# Nanobody design against a DNA polymerase III epsilon subunit-like protein

Target, from the Bacteroidota/Chlorobiota group: MTWTDRPLRTAPLVFFDLETTALRPDRGGRICEMAVVDQNGIRFDWCSDAASPRDDAVSRQLPTLVGHLESGIVVGHNLQFDFRFLTYEAERLALNGLDLRFVDTLGLARSLLDVPDTYQLEALLSHFDAVPRKTLHTAAGDALATRTLFWHLVEHDSLQTLSDAHVQRLQWGL

Starting nanobody, numbered sequentially along the chain: QVQLQESGGGLVQAGGSLRLSCAASGSDDDDISMGWYRQAPGKQREFVAISNLIMEIYAGSVKGRFTISRDNAKNTVYLQMNSLEPEDTAVYYCNVNEDGKDYWGQGTQVTVSA

Here is the predicted structure of the unmutated complex.
Amino acid sequence: MTWTDRPLRTAPLVFFDLETTALRPDRGGRICEMAVVDQNGIRFDWCSDAASPRDDAVSRQLPTLVGHLESGIVVGHNLQFDFRFLTYEAERLALNGLDLRFVDTLGLARSLLDVPDTYQLEALLSHFDAVPRKTLHTAAGDALATRTLFWHLVEHDSLQTLSDAHVQRLQWGL
Amino acid sequence: QVQLQESGGGLVQAGGSLRLSCAASGSDDDDISMGWYRQAPGKQREFVAISNLIMEIYAGSVKGRFTISRDNAKNTVYLQMNSLEPEDTAVYYCNVNEDGKDYWGQGTQVTVSA
């Protein structure tokens, strides 16, 4: 029995989002918000002080963030973006490698739905008539929205296990 | 503007193999998502496979028989299709997503005879 056979409803899911100042970390982009949400709500929420753009702020938070992500199965929307920033910062700070298990709700949605325009988070939530009243472009708001989307996708196709949700593994720097 | 060129379709007997190719041009982003969809006559388009830097996802009906792969130097995605069944008969479309925008190829016909 592998861990991918674990039921989704008992798996230790952690819903994750970053906000950044630009699209690419190798072109000056910085992490400015981090959030982790679980079944009980916001587990970790950090927003940089706009008056203090020091690298030390990210360095103090990144190990805690990684601890939350490694504690469970990471669920996020378009995680290639977030993991590019995460691995860039981990390398810059000379941290230990990463070993994460994850489900990407963008990839999952593409495998389950044929939508007319886009697989962006708000558009997918609109498809399910589940857009939050207050659409927050914050890491915490988007992580909560990702949790909502995830369960709509699970119910739409009656997914049962991590394997059904196409769980993946990221090994970096090991 | 991304432009896509599929190739490799054709007629094959059940149990046979085909390899589809899709060359993407006009992209200057190295982390695009590339994938394959198919549409059989009278059916809705369905997902086949997607690949990006961190994941590969397959439709359940093709898992274990089809393999998606990429040649980043050629900006080309491939679909190796083994153990083909008549139910795999469809027009296969290459898909690229860049910056949230989907681009589609013109499609290549795959026909699997019994």

All structures and effects described here come from computation and have not been verified by experiment.

## 1. What does D31F do in the binder's CDR1?

Prediction: The swap is very harmful. Binder Asp31 forms a salt bridge with target Arg84 and a backbone hydrogen bond to target Gln80, whereas the mutant has no reliable pose. A bulky, rigid ring may fit poorly at this polar spot.

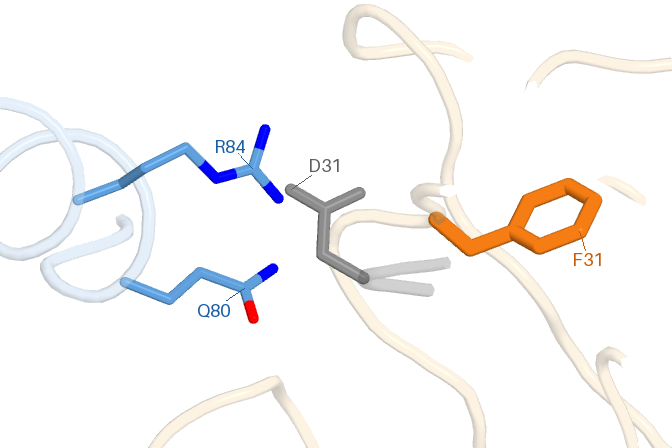
D31F near target Gln80 and Arg84, with the old side chain gray, the new one orange and target residues blue. These views use one predicted model apiece and draw its polar contacts as dashes; the text goes by what most predictions agree on, which may be fewer bonds.

## 2. How do I57N and N97Q fare together?

Prediction: They do great harm. In CDR2, Ile57 rests against target Gly107 and His166, while Asn97 in CDR3 touches target Arg110. The mutant cannot be placed with confidence. Losing a hydrophobic contact is a plausible cause, but the two swaps cannot be separated.

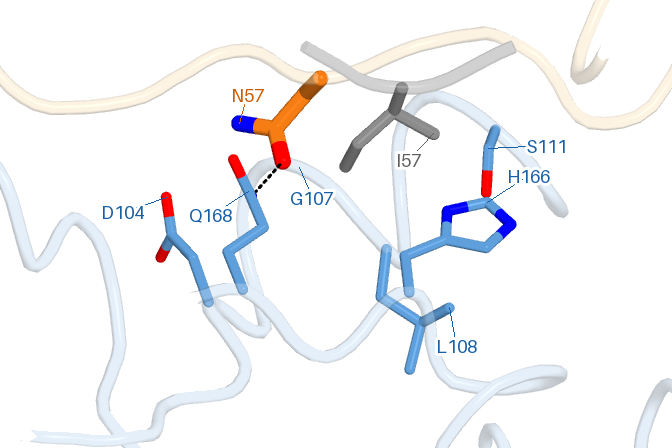
I57N amid target Gly107, Leu108, Ser111 and His166.

## 3. What follows from N52L in CDR2?

Prediction: This mutant is much worse off. Binder Asn52 lies against target Gln80, and with leucine no dependable binding mode emerges. The sizes are similar, so the polar amide may matter for suiting this neighbor or shaping the loop.

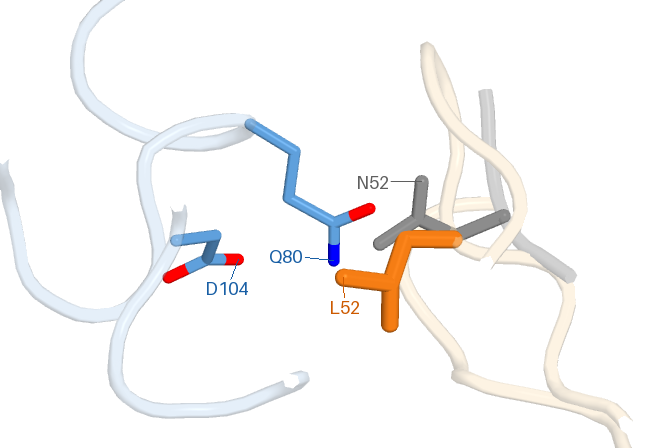
N52L beside target Gln80 and Asp104.

## 4. What about N52S with I54S?

Prediction: The pair is severely harmful. Binder Asn52 meets target Gln80, and Ile54 nestles among target Leu79, Gln80, Phe83 and Phe102. With two serines, the pose becomes uncertain. Serine probably cannot fill that largely hydrophobic patch, although the swap at 52 could also be responsible.

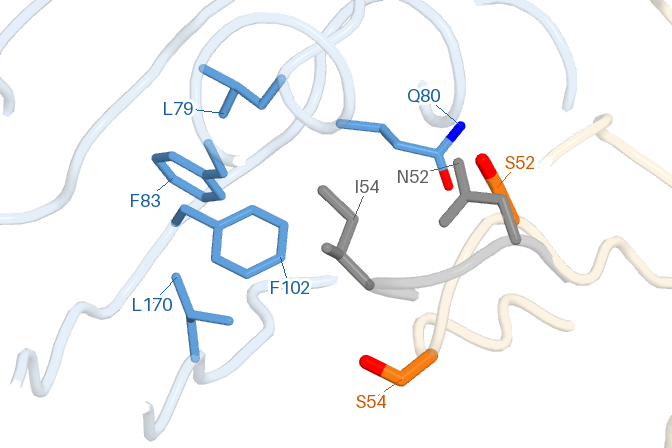
I54S and N52S, overlaid on the earlier pose, near target Leu79, Gln80, Phe83 and Phe102.

## 5. What is the effect of Y58T?

Prediction: It is helpful, and this mutant becomes the template, the design that subsequent swaps are made on and compared with. Both tyrosine and threonine at this CDR2 position only graze target His166, so the contacts do not explain the gain.

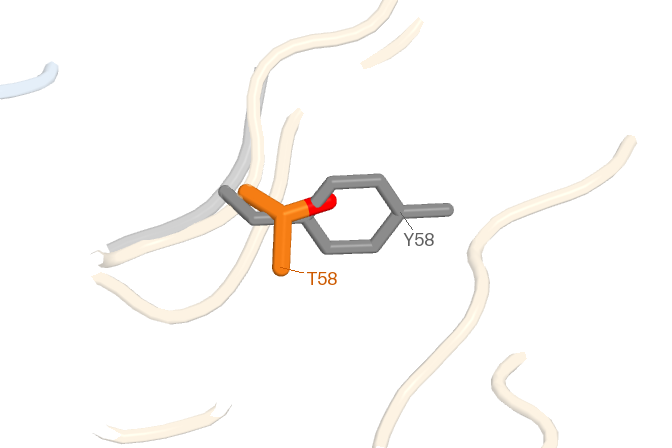
Y58T, with no target residue close enough to be drawn.

## 6. How does the template respond to I57M?

Prediction: The damage is large. Binder Ile57 sits against target Gly107 and His166, but the methionine mutant finds no convincing pose. Since methionine is also hydrophobic, isoleucine's compact, branched shape may be what counts, which would fit the earlier result with asparagine.

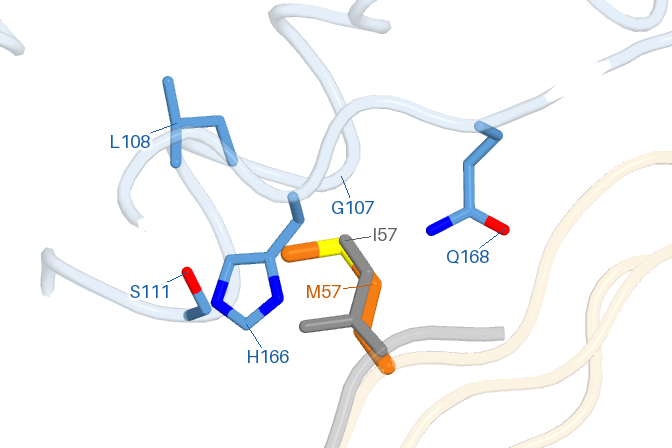
I57M among target Gly107, Leu108, Ser111 and His166.

## 7. What happens with D31L and L53S?

Prediction: The combination is harmless, but brings no gain and is not kept. Binder Leu31 still touches target Gln80 and Arg84, without aspartate's salt bridge or backbone hydrogen bond. In CDR2, Ser53 hydrogen-bonds to Gln80, replacing leucine's backbone bond and close contact.

The salt bridge appears dispensable in this pairing. That hints that phenylalanine's shape contributed to the trouble at position 31, though serine could be compensating here.

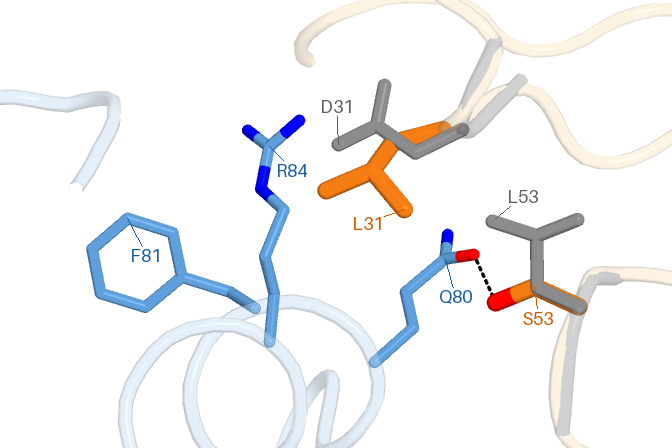
D31L and L53S near target Gln80, Phe81 and Arg84.

## 8. Where do L53D and E56T lead?

Prediction: Together these CDR2 swaps are harmful. Binder Asp53 hydrogen-bonds to target Gln80 but gives up leucine's snug contact with it. Thr56 keeps the backbone hydrogen bond that Glu56 makes to target Gln168. With so little altered, the contacts do not reveal which swap is costly.

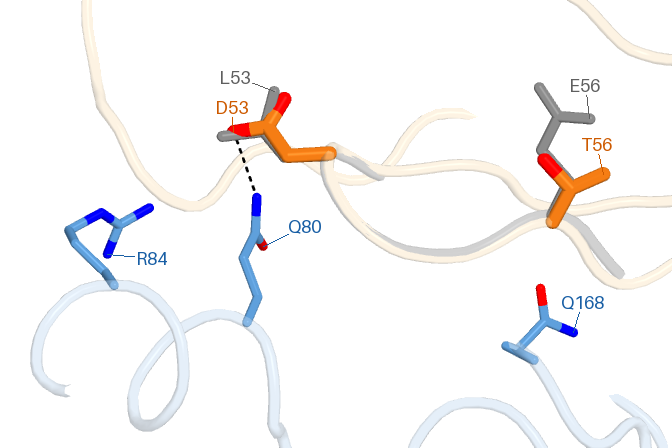
L53D and E56T with target Gln80, Arg84 and Gln168.

## 9. What does G100N do in CDR3?

Prediction: The swap helps and joins Y58T in the template. Binder Gly100 merely brushes target Thr118, whereas asparagine reaches target Gln120. A polar side chain plausibly suits this polar target loop, though the added contact may not be the whole explanation.

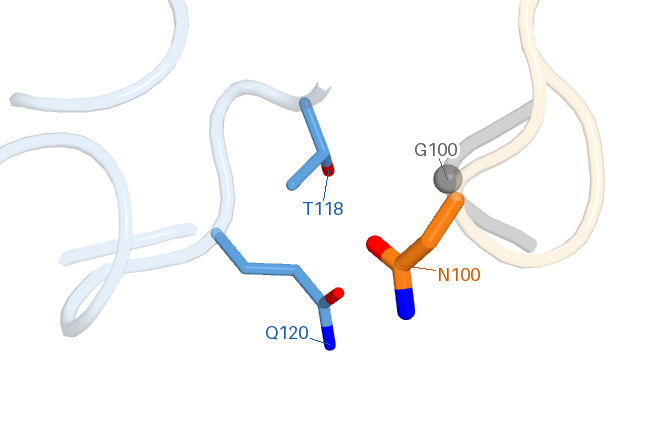
G100N beside target Thr118 and Gln120.

## 10. How does a mutant with S33I and M55W compare?

Prediction: The pair is helpful, and both swaps enter the template. In CDR1, Ser33 has no lasting target contact, but Ile33 meets target Leu106. In CDR2, Trp55 covers the same target residues as methionine (Phe102, Asp104, Gly107 and Gln168) and adds a hydrogen bond to Asp104.

Elsewhere, binder Ile50 now touches target Arg110, and the salt bridge to target Arg24 passes from binder Asp29 to Asp30. Binder Asp31 exchanges its backbone bond to target Gln80 for another hydrogen bond and lies less closely against target Arg84. Better hydrophobic contact and tryptophan's ring NH could both contribute, but neither swap is tested alone.

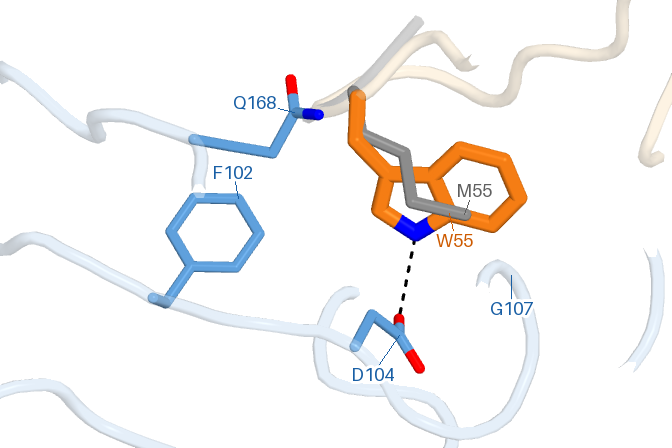
M55W against target Phe102, Asp104, Gly107 and Gln168.

## 11. What comes of D102K in CDR3?

Prediction: Reversing this charge is harmful. Binder Asp102 pairs with target Arg110. Lysine instead forms a salt bridge with target Asp114 and a hydrogen bond to the backbone of target Val115. Binder Ile33 also gains contact with Arg110, and binder Asn100 bonds to target Thr118. These additions apparently cannot make up for replacing Arg110's acidic partner with a like charge.

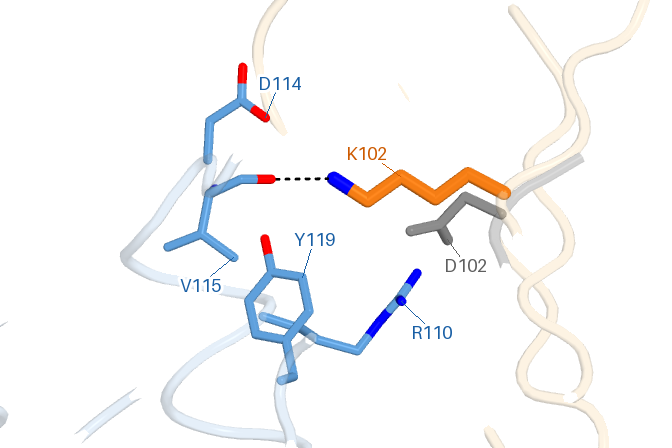
D102K near target Arg110, Asp114, Val115 and Tyr119.

## 12. What do D30P and I50P do?

Prediction: The two prolines are highly harmful. In the template, CDR1's Asp30 forms salt bridges with target Arg24 and Arg84, and CDR2's Ile50 leans on target Arg110. The mutant has no trustworthy pose. Proline removes the charge at 30 and may distort the backbone at either site, so the cause is unresolved.

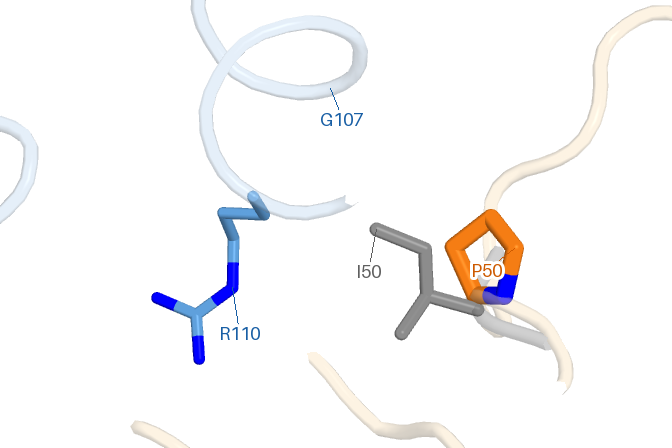
I50P, superimposed on the earlier pose, near target Gly107 and Arg110.

## 13. What if N100G restores the glycine?

Prediction: The reversal is harmless, and the template stays as it is. Binder Asn100 touches target Thr118 and Gln120, while glycine holds no steady contact. Binder Asn97 also loses touch with target Arg110. Asparagine's earlier benefit may depend on context, mattering less once Ile33 and Trp55 are present.

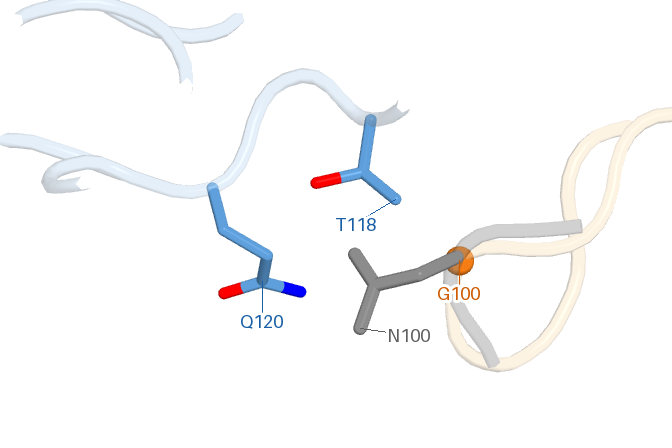
N100G beside target Thr118 and Gln120.

## 14. How does L53N fare?

Prediction: It proves harmless, without displacing the template. Binder Asn53 loses leucine's side-on contact with target Gln80 but retains the backbone hydrogen bond to it. The hydrophobic side chain seems to contribute little here.

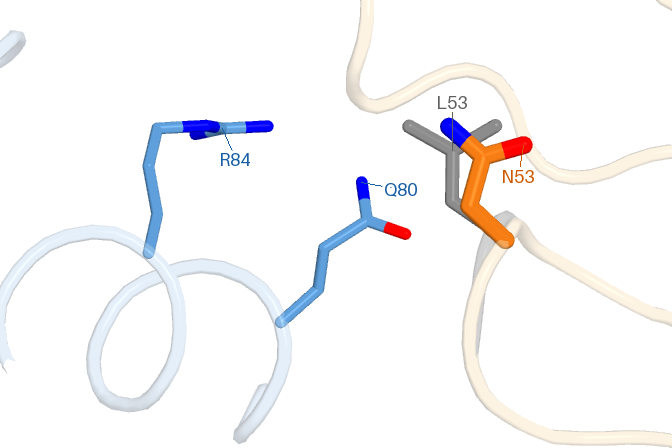
L53N near target Gln80 and Arg84.

## 15. What is the result of N100D?

Prediction: The effect is neutral, and the swap is not adopted. Where asparagine simply touches target Thr118 and Gln120, aspartate hydrogen-bonds to both and stays against Gln120. Binder Asp30 gains a backbone bond to target Gln80, binder Ile50 meets target Gly107, and binder Lys63 bonds to target Ser163. The extra contacts yield no net benefit, perhaps because exposed polar groups bond about as well to water.

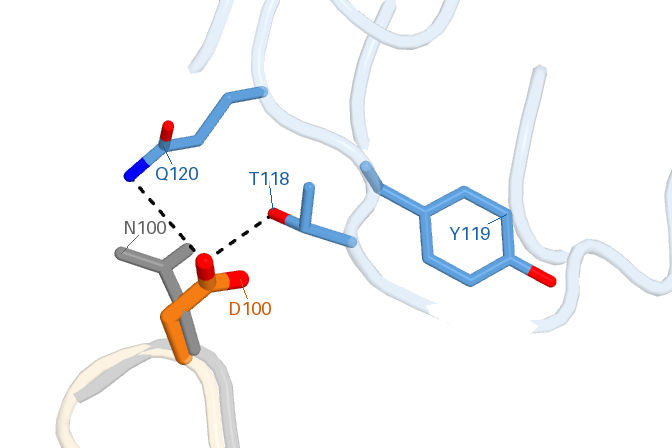
N100D with target Thr118, Tyr119 and Gln120.

## 16. What does L53D do alone?

Prediction: By itself it is harmless, leaving the template unchanged. Binder Asp53 hydrogen-bonds to target Gln80 in place of leucine's backbone bond and close contact. Binder Asp30 loses its salt bridge to target Arg84, and binder Asp31 its bond to Gln80. This tolerance points toward E56T as the liability in mutant 8, although the template has changed since then.

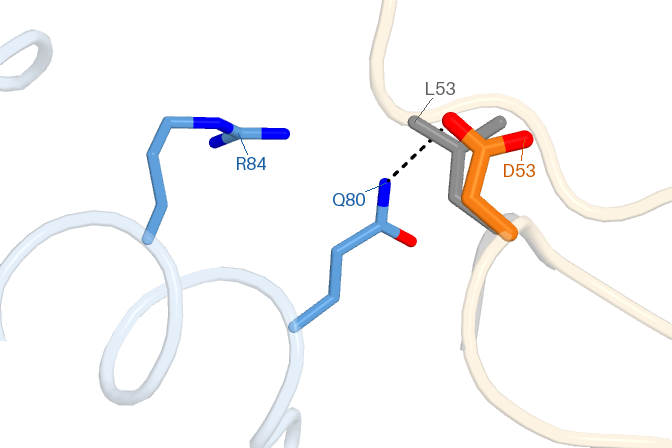
L53D near target Gln80 and Arg84.

## What does this target want from a binder?

The best design is mutant 10, which carries S33I, M55W, Y58T and G100N. It has a confidently modelled interface and is predicted to be far better than the starting nanobody.

Final sequence: QVQLQESGGGLVQAGGSLRLSCAASGSDDDDIIMGWYRQAPGKQREFVAISNLIWEITAGSVKGRFTISRDNAKNTVYLQMNSLEPEDTAVYYCNVNEDNKDYWGQGTQVTVSA

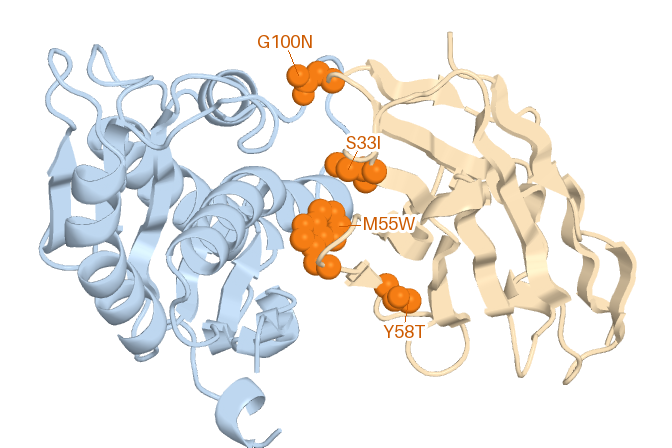
The whole final complex, with the target pale blue, the binder pale orange and side chains that differ from the start as orange spheres.

The predictions favor a hydrophobic center built on the binder's CDR2. Ile54 fits against target Leu79, Phe83 and Phe102, and branched Ile57 against target Gly107 and His166. Trp55, bonding to target Asp104, is favored together with Ile33 on target Leu106. Polar Asn52 is preferred beside target Gln80, and Thr58 is preferred over tyrosine for reasons that remain unclear.

Around that center, the predictions favor complementary charges, most clearly binder Asp102 opposite target Arg110. Binder Asp30 and Asp31 face target Arg84, with Asp30 also reaching Arg24. In the framework, Arg45 pairs with target Asp114 and Phe47 lies on target Ser111, though neither is varied. Binder positions 53 and 100 are permissive in the final design: asparagine or aspartate can replace Leu53, and glycine or aspartate can replace Asn100.

The predictions argue against phenylalanine at binder position 31, leucine at 52, methionine at 57 and lysine at 102. They also disfavor the pairs I57N with N97Q, N52S with I54S, L53D with E56T, and D30P with I50P.